# Nanobody edits against a cyclophilin-like domain

The target is a cyclophilin-like domain-containing protein from Intestinibaculum porci.

Target sequence: MKAIIAGKEISISLYQTATAENLMRVLPTGLDFHAFAHEYRAMGRHALNVAHVPMTSKLAKNSLYYDDRLEALCLMKDDVDITPEKRTCLARLSAEDVASLDGLEQFYVYLDNDEE

Starting nanobody, numbered sequentially along the chain: QVQLVESGGGLVQAGGSLRLSCAASGFTNDLRVEHWYRQAPGKEREWVAAILVSNGRTHYADSVKGRFTISRDNAKNTVYLQMNSLKPEDTAVYYCNVAALTVSGKIEQYWGQGTQVTVSA

Predicted starting complex, target first:
Amino acid sequence: MKAIIAGKEISISLYQTATAENLMRVLPTGLDFHAFAHEYRAMGRHALNVAHVPMTSKLAKNSLYYDDRLEALCLMKDDVDITPEKRTCLARLSAEDVASLDGLEQFYVYLDNDEE
Amino acid sequence: QVQLVESGGGLVQAGGSLRLSCAASGFTNDLRVEHWYRQAPGKEREWVAAILVSNGRTHYADSVKGRFTISRDNAKNTVYLQMNSLKPEDTAVYYCNVAALTVSGKIEQYWGQGTQVTVSA
């Protein structure tokens, strides 16, 4: 999967989970992210299936999660423990790519399939 | 100096049309995405449409697909939003937004002051 922000193309290698496969089926799509204290969050566009996928409360910095309670994609700015809530990890992004978003309060991301 | 100046807002009857313009100046390259956002009274600001300056690719929110068209005039550095089949729920302040990639690799955003669109029943 690729993400396009301000003409920058970020390559995202999704894990092979049912939730990641659900996301791939709705591409191409656009998401409106909002900055929160510890994450960037894009809500309410697509409900993804989390049945039988690995879930964790210990969220890693620079990793992309899906939160089924919020119906949101969440890009973590920090390591966070959200016990008792859980999310499923979709991918890990580079620290450089996530740092390029620093200071943004709201931004649009265009998501598309990889070429070919 | 980056400047964004919106124009073209106004009062229109349901089913009518308006064209918004955003004159964008001060950008030195095409590594940017130009957007329209809107904010209705008592609601969060929401994304409406985007155009990639480098290749002209467009994307739309589901609520406006088939009714709104984003385009740009490269010679004038102006982005447009053609709004057709307007509905009362399209009533909002419309904002021009540009997200641009800097030489440092950071993304910077710029917002216009907004233009009011009012759609009467």
């Amino acid at each position: 999967m690729k993400a396009i922000i301000a003409g920058k193309e970020i390559s995202i290698s999704l894990y092979q989970t049912a939730t990641a496969e659900n996301l791939m089926r709705v591409l191409p799509t656009g998401l409106d992210f909002h900055a929160f204290a510890h994450e960037y969050r894009a809500m309410g566009r697509h409900a993804l299936n989390v049945a039988h996928v690995p879930m964790t409360s210990k969220l890693a910095k620079n990793s992309l999660y899906y939160d089924d309670r919020l119906e949101a994609l969440c890009l973590m700015k920090d390591d966070v423990d959200i016990t008792p809530e859980k999310r499923t990890c979709l991918a890990r992004l580079s620290a450089e790519d996530v740092a390029s978003l620093d200071g943004l309060e709201q931004f649009y991301v265009y998501l598309d399939n990889d070429e070919e | 100096q980056v400047q964004l100046v919106e124009s073209g807002g106004g009062l229109v009857q349901a089913g009518g049309s308006l064209r918004l313009s955003c004159a964008a100046s001060g950008f030195t390259n095409d590594l940017r995405v130009e957007h329209w956002y809107r904010q209705a009274p008592g609601k969060e600001r929401e994304w409406v449409a985007a155009i990639l300056v480098s290749n002209g690719r467009t994307h739309y929110a589901d609520s406006v697909k088939g009714r709104f068209t984003i385009s740009r005039d490269n010679a004038k550095n102006t982005v447009y939003l053609q709004m057709n089949s307007l509905k009362p729920e399209d009533t909002a302040v419309y904002y021009c937004n540009v997200a641009a990639l800097t030489v440092s690799g950071k993304i910077e955003q710029y917002w216009g002051q907004g233009t009011q669109v009012t759609v009467s029943a």

All structures and binding outcomes here come from structure prediction, and none has been measured.

## Leu31Met

With Leu31Met in the binder's CDR1, the design ranks about level with the starting nanobody. Leucine only grazes the target's loop residues Ala6 and Gly7, and methionine does the same. Exchanging similarly sized hydrophobic side chains probably matters little at such a loose contact, and Leu31 stays.

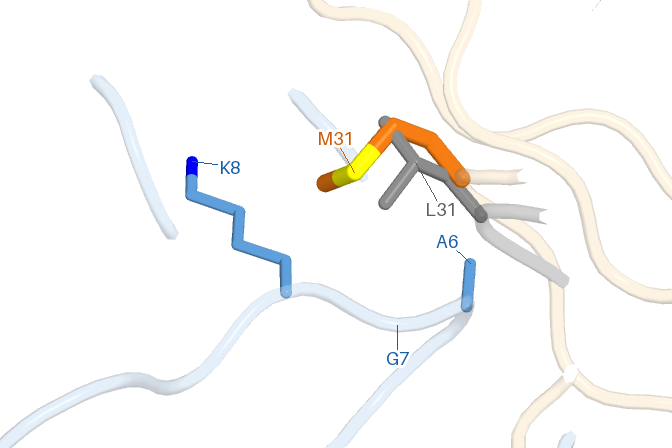
Binder edit Leu31Met beside target Ala6, Gly7 and Lys8, with the old side chain gray, the new one orange and target residues blue. Each close-up shows one of several predicted models, with close polar atoms joined by dashes; some don't hold up in repeat predictions, and the text doesn't count them.

## Lys106Tyr

Lys106Tyr, in CDR3, is predicted to diminish binding. The lysine makes only glancing contact with the target's Ser100 and Asp102, and the tyrosine variant cannot be placed on the target with confidence. A flexible positive side chain may suit the neighborhood of an aspartate better than a bulky ring, but there are no reliable new contacts to check that against. The edit is dropped.

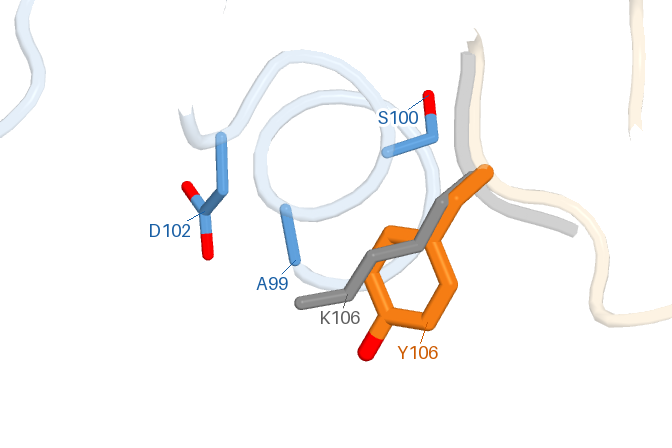
Binder edit Lys106Tyr near target Ala99, Ser100 and Asp102.

## Gly105Asn

Gly105Asn, also in CDR3, leaves computed binding essentially unchanged. Glycine barely reaches the target's Lys8 and Ser100, whereas asparagine hydrogen-bonds to target Lys8 and Glu96. Meanwhile, the binder's Tyr37 loses its hydrogen bond to the backbone of target Tyr108. The gain and loss may cancel, or the new bonds may offer little over bonds to water. Gly105 is retained.

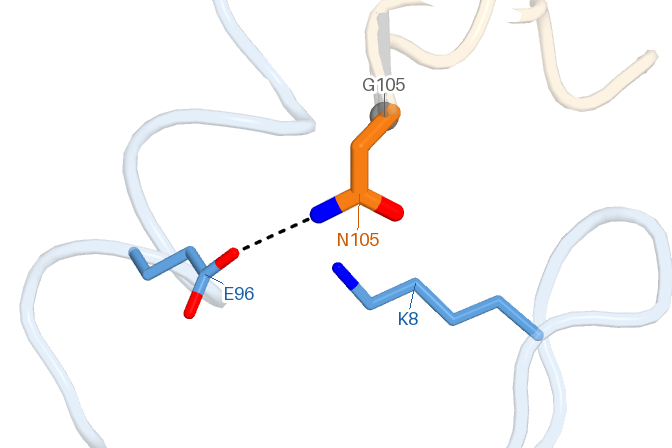
Binder edit Gly105Asn with target Lys8 and Glu96.

## Leu52Phe

Leu52Phe, in CDR2, is expected to enhance affinity. Leucine packs against Ile4 on a target strand, and phenylalanine keeps that contact while also reaching target Tyr110. The larger, flat ring plausibly covers this hydrophobic and aromatic surface more fully. Elsewhere, binder Ile107 gains packing against target Lys8, and binder Tyr37 loses a hydrogen bond to target Asp32. This becomes the best design so far.

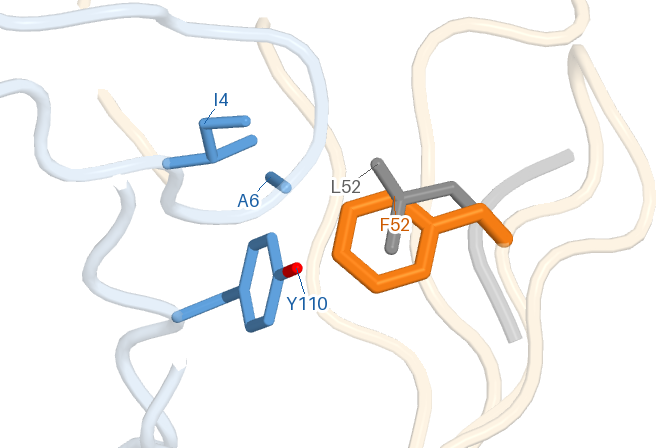
Binder edit Leu52Phe with target Ile4, Ala6 and Tyr110.

## Gln109Glu

With Gln109Glu in CDR3, the design scores far below the best design so far. Glutamine rests against the target's Leu104 and hydrogen-bonds to the backbone of target Gln106, while the glutamate variant yields no trustworthy binding pose. Glutamate has nearly the same shape, but it cannot donate a hydrogen bond as the amide can, and it brings negative charge near target Glu105. Either could account for the result. Gln109 stays.

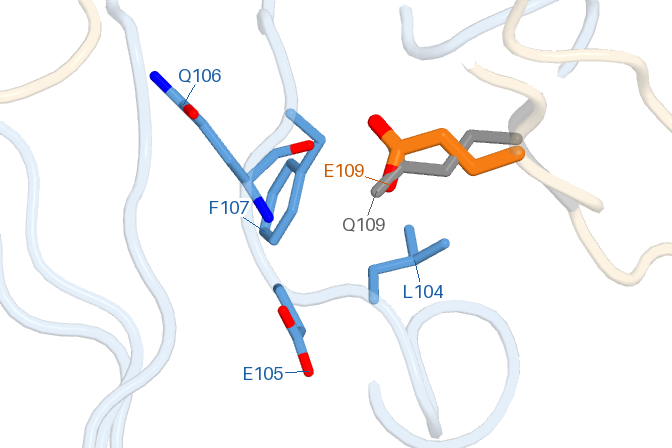
Binder edit Gln109Glu, with the variant laid onto the earlier design's pose, beside target Leu104, Glu105, Gln106 and Phe107.

## Val33Ser

Val33Ser, in CDR1, is predicted to boost binding by a large margin. Valine packs against the target's Ala6, which the smaller serine hardly touches. Binder Ile107 also loses its packing on Ala6, while binder Gln109 gains a hydrogen bond to the backbone of target Glu105.

These contacts alone do not explain so large a gain. One possibility is that branched valine crowds the target loop, and serine lets the surrounding interface settle. Ser33 joins Phe52 in the best design so far.

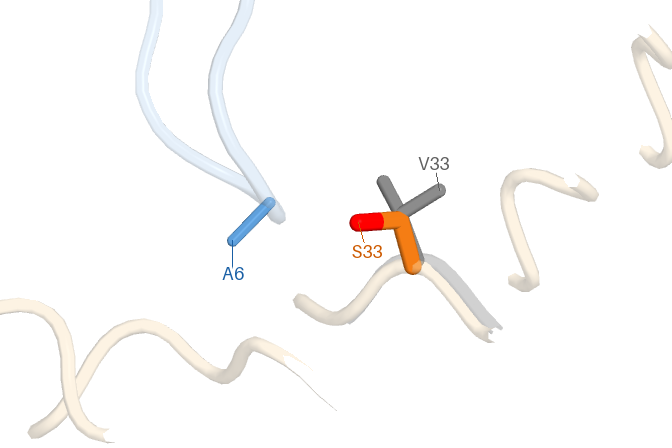
Binder edit Val33Ser next to target Ala6.

## Leu31Met with Ser33 and Phe52 in place

On this background, Leu31Met ranks about the same as the best design so far. Where leucine brushes the target's Ala6 and Gly7, methionine now packs against Gly7, but binder Leu101 loses its own packing on that glycine. The contact seems simply to pass between binder residues, so Leu31 is kept.

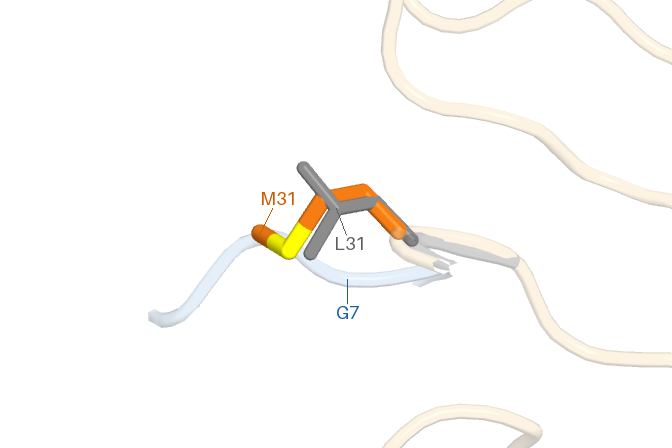
Binder edit Leu31Met beside target Gly7.

## Ile107Ala

Computed binding goes down sharply with Ile107Ala in CDR3. Isoleucine packs against the target's Ile5, Lys8 and Leu104, and its backbone hydrogen-bonds to the backbone of target Ser100. Alanine preserves that bond but loses the packing.

Binder Arg32 picks up packing and a hydrogen bond at target Gly7, while binder Leu101 leaves Gly7 and binder Gln109 loses its bond to the target's Glu105 backbone. The isoleucine side chain appears to anchor CDR3 in a way the backbone bond cannot manage alone, and it stays.

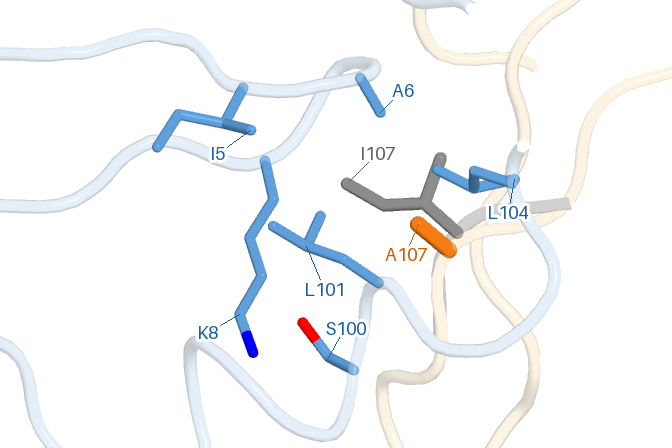
Binder edit Ile107Ala among target Ile5, Ala6, Lys8, Ser100, Leu101 and Leu104.

## Arg57Tyr

Arg57Tyr, in CDR2, ranks far worse than the best design so far. The arginine has no consistent target contact at this stage. Tyrosine packs against the target's Arg45, but the nanobody now sits in a different pose, so this is not simply an addition to the existing interface. The arrangement is presumably less favorable, although the local contacts do not show why it shifts. The edit is discarded.

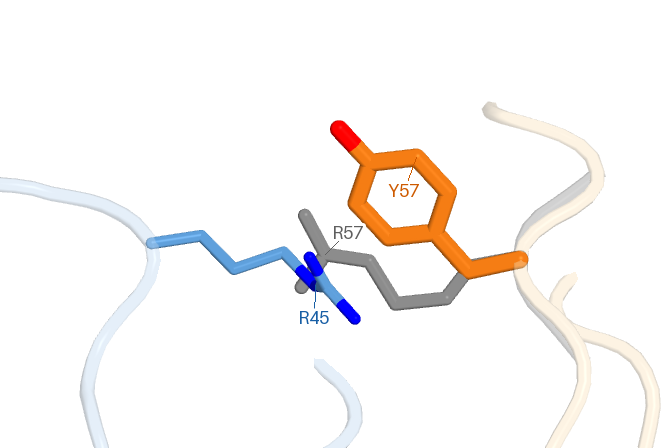
Binder edit Arg57Tyr near target Arg45, with the old binder laid onto the new pose.

## Ala99Leu

Computed binding goes up with Ala99Leu in CDR3. Alanine scarcely touches the target's Ala6, whereas leucine packs against target Ile5, Ala6 and Phe107, apparently filling hydrophobic space that a methyl group leaves open. At target Asp32, binder Tyr37 regains its hydrogen bond and adds packing, while binder Trp47 loses a backbone hydrogen bond. The best design so far now carries Ser33, Phe52 and Leu99.

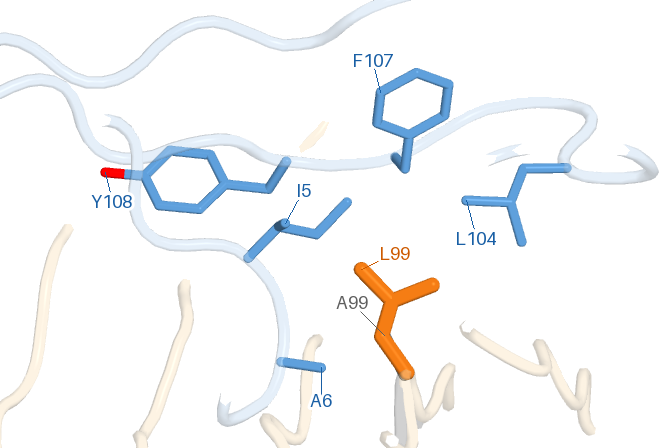
Binder edit Ala99Leu with target Ile5, Ala6, Leu104, Phe107 and Tyr108.

## Leu99Tyr

Leu99Tyr, at the same CDR3 position, is expected to reduce affinity greatly. Tyrosine keeps the packing on target Ala6 and Phe107 and hydrogen-bonds to the backbone of target Gln106, but gives up leucine's contact with target Ile5. Binder Tyr37 and His59 also lose packing on target Asp32 and Tyr108, respectively, and new contacts from binder Ser33, Trp47 and Gly105 do not compensate.

The site seems to have a preferred size, with alanine too small and tyrosine too long or rigid. Leu99 remains.

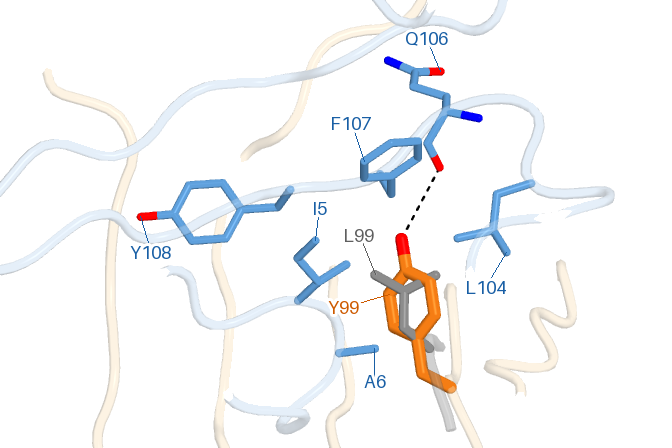
Binder edit Leu99Tyr with target Ile5, Ala6, Leu104, Gln106, Phe107 and Tyr108.

## Ser33Thr

With Ser33Thr in CDR1, the design scores below the best design so far. Serine is only just in touch with the target's Ala6, while threonine hydrogen-bonds to its backbone, so the contacts would suggest a gain. However, threonine branches close to the backbone, as valine does, and both rank below serine. That pattern suggests limited room here, and Ser33 is kept.

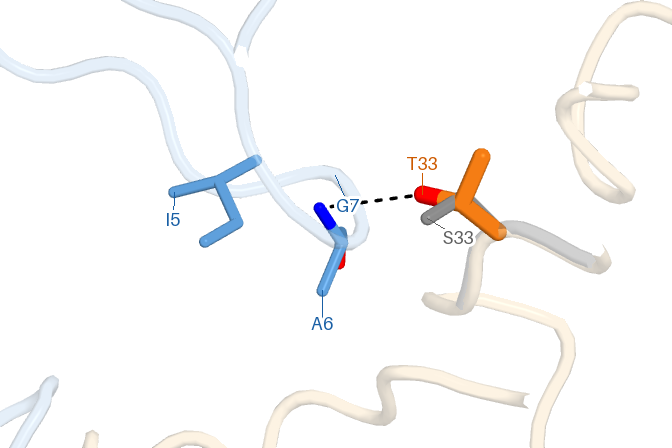
Binder edit Ser33Thr beside target Ile5, Ala6 and Gly7.

## His59Tyr

His59Tyr, in CDR2, is predicted to diminish binding. Histidine lies against both Tyr108 and Tyr110 on a target strand, while tyrosine holds only the Tyr110 contact. The compact imidazole probably fits against this aromatic pair better than a longer ring does. The design keeps His59.

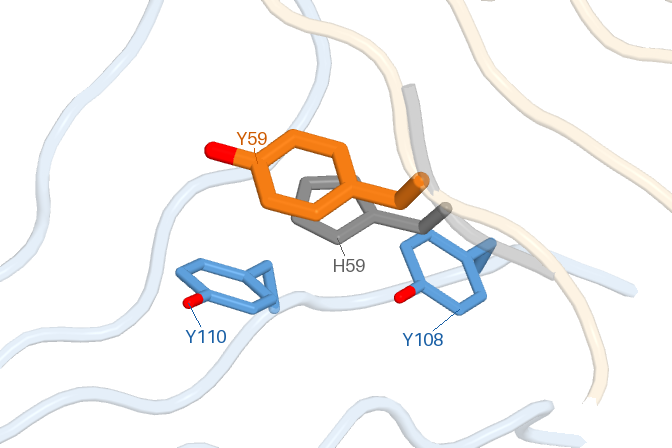
Binder edit His59Tyr with target Tyr108 and Tyr110.

## His35Glu

Computed binding drops steeply with His35Glu in CDR1. Histidine packs against the target's Tyr108, which glutamate barely reaches. Binder Ala50 loses its packing on the same tyrosine, and binder Tyr37 loses both its packing and its hydrogen bond at target Asp32. Binder Trp47 gains a backbone bond to Asp32 and binder Ile107 regains target Ala6, without offsetting the losses.

A carboxylate is likely a poor substitute for a ring here, since it offers less flat surface and is costly to shield from water. The edit is not carried forward.

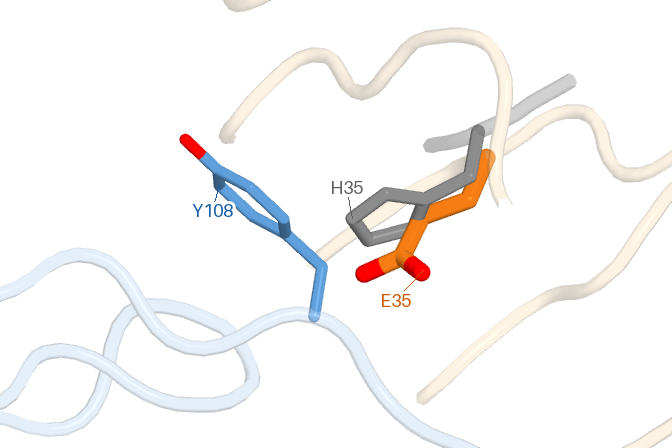
Binder edit His35Glu next to target Tyr108.

## Leu101Gln

Leu101Gln, in CDR3, ranks much worse than the best design so far. Leucine covers the target's Gly7 and Lys8, whereas glutamine only skims Lys8. Binder Arg32, Ser33 and Ile107 gain packing on target Ala6, but binder Leu99 loses target Ile5 and binder Tyr37 loses its hold on target Asp32.

Lysine has a long hydrocarbon stem below its charged tip, which may be why a hydrophobic partner suits this spot better than an amide. The binder keeps Leu101.

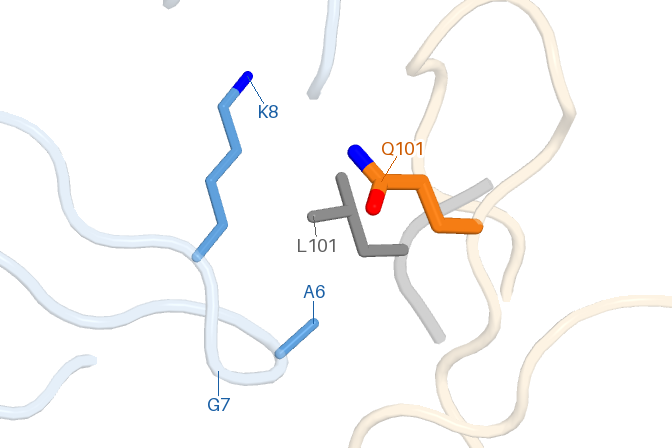
Binder edit Leu101Gln beside target Ala6, Gly7 and Lys8.

## Phe52Leu

Phe52Leu, which restores the original CDR2 residue, is expected to reduce affinity. In the current design, phenylalanine packs against the target's Ile4 and Tyr108, while leucine makes only faint contact with target Ile4 and Gly7. This agrees with the earlier comparison: the ring appears useful for spanning Ile4 and a nearby tyrosine. Phe52 stays.

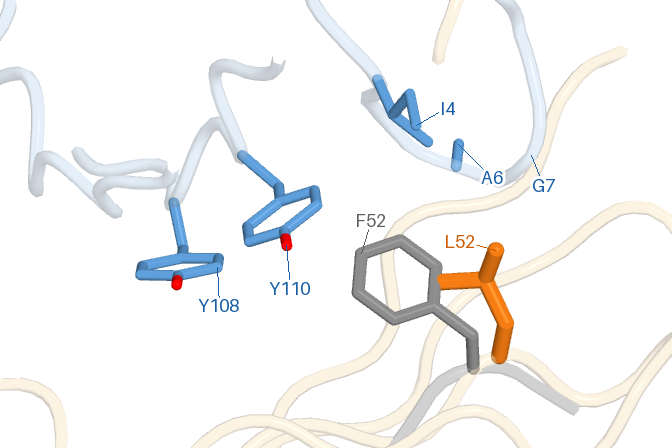
Binder edit Phe52Leu with target Ile4, Ala6, Gly7, Tyr108 and Tyr110.

## The resulting design

The best design overall carries Val33Ser, Leu52Phe and Ala99Leu. It ranks far better than the starting nanobody, and its interface is predicted with confidence.

Final sequence: QVQLVESGGGLVQAGGSLRLSCAASGFTNDLRSEHWYRQAPGKEREWVAAIFVSNGRTHYADSVKGRFTISRDNAKNTVYLQMNSLKPEDTAVYYCNVLALTVSGKIEQYWGQGTQVTVSA

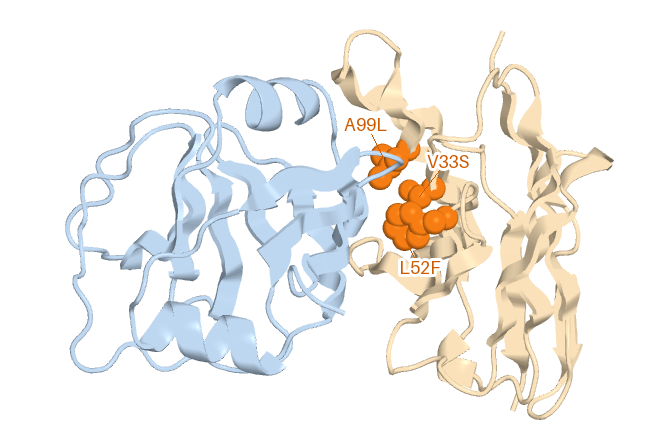
The whole final complex, with the target pale blue, the binder pale orange and side chains that differ from the start shown as orange spheres.

## What this target wants from a binder

The predictions favor well-fitted hydrophobic side chains over the target's Ile5 to Lys8 stretch and neighboring Leu104 and Phe107. CDR3 supplies these through Leu99, Leu101 and Ile107. Binder Gln109 complements them with a neutral amide that bonds to the backbone of target Glu105 and Gln106.

Around the target's Tyr108, they favor rings of the right size: binder His35, Phe52 and His59, with Phe52 also reaching target Ile4 and His59 reaching target Tyr110. Beside target Ala6, a small, unbranched serine is preferred at binder position 33.

The framework contributes too, although no trial edits it. Binder Tyr37 and Trp47 contact target Asp32, binder Arg45 hydrogen-bonds to target Gln106, and binder Asp62 forms a salt bridge with target Arg45.

On the binder, the predictions argue against glutamate at 35 or 109, alanine at 107, glutamine at 101, valine or threonine at 33, and tyrosine at 57, 59, 99 or 106. Methionine at 31 and asparagine at 105 are tolerated without benefit. A new hydrogen bond is not enough to improve predicted binding here, and the favored designs are those that fill hydrophobic space without crowding it.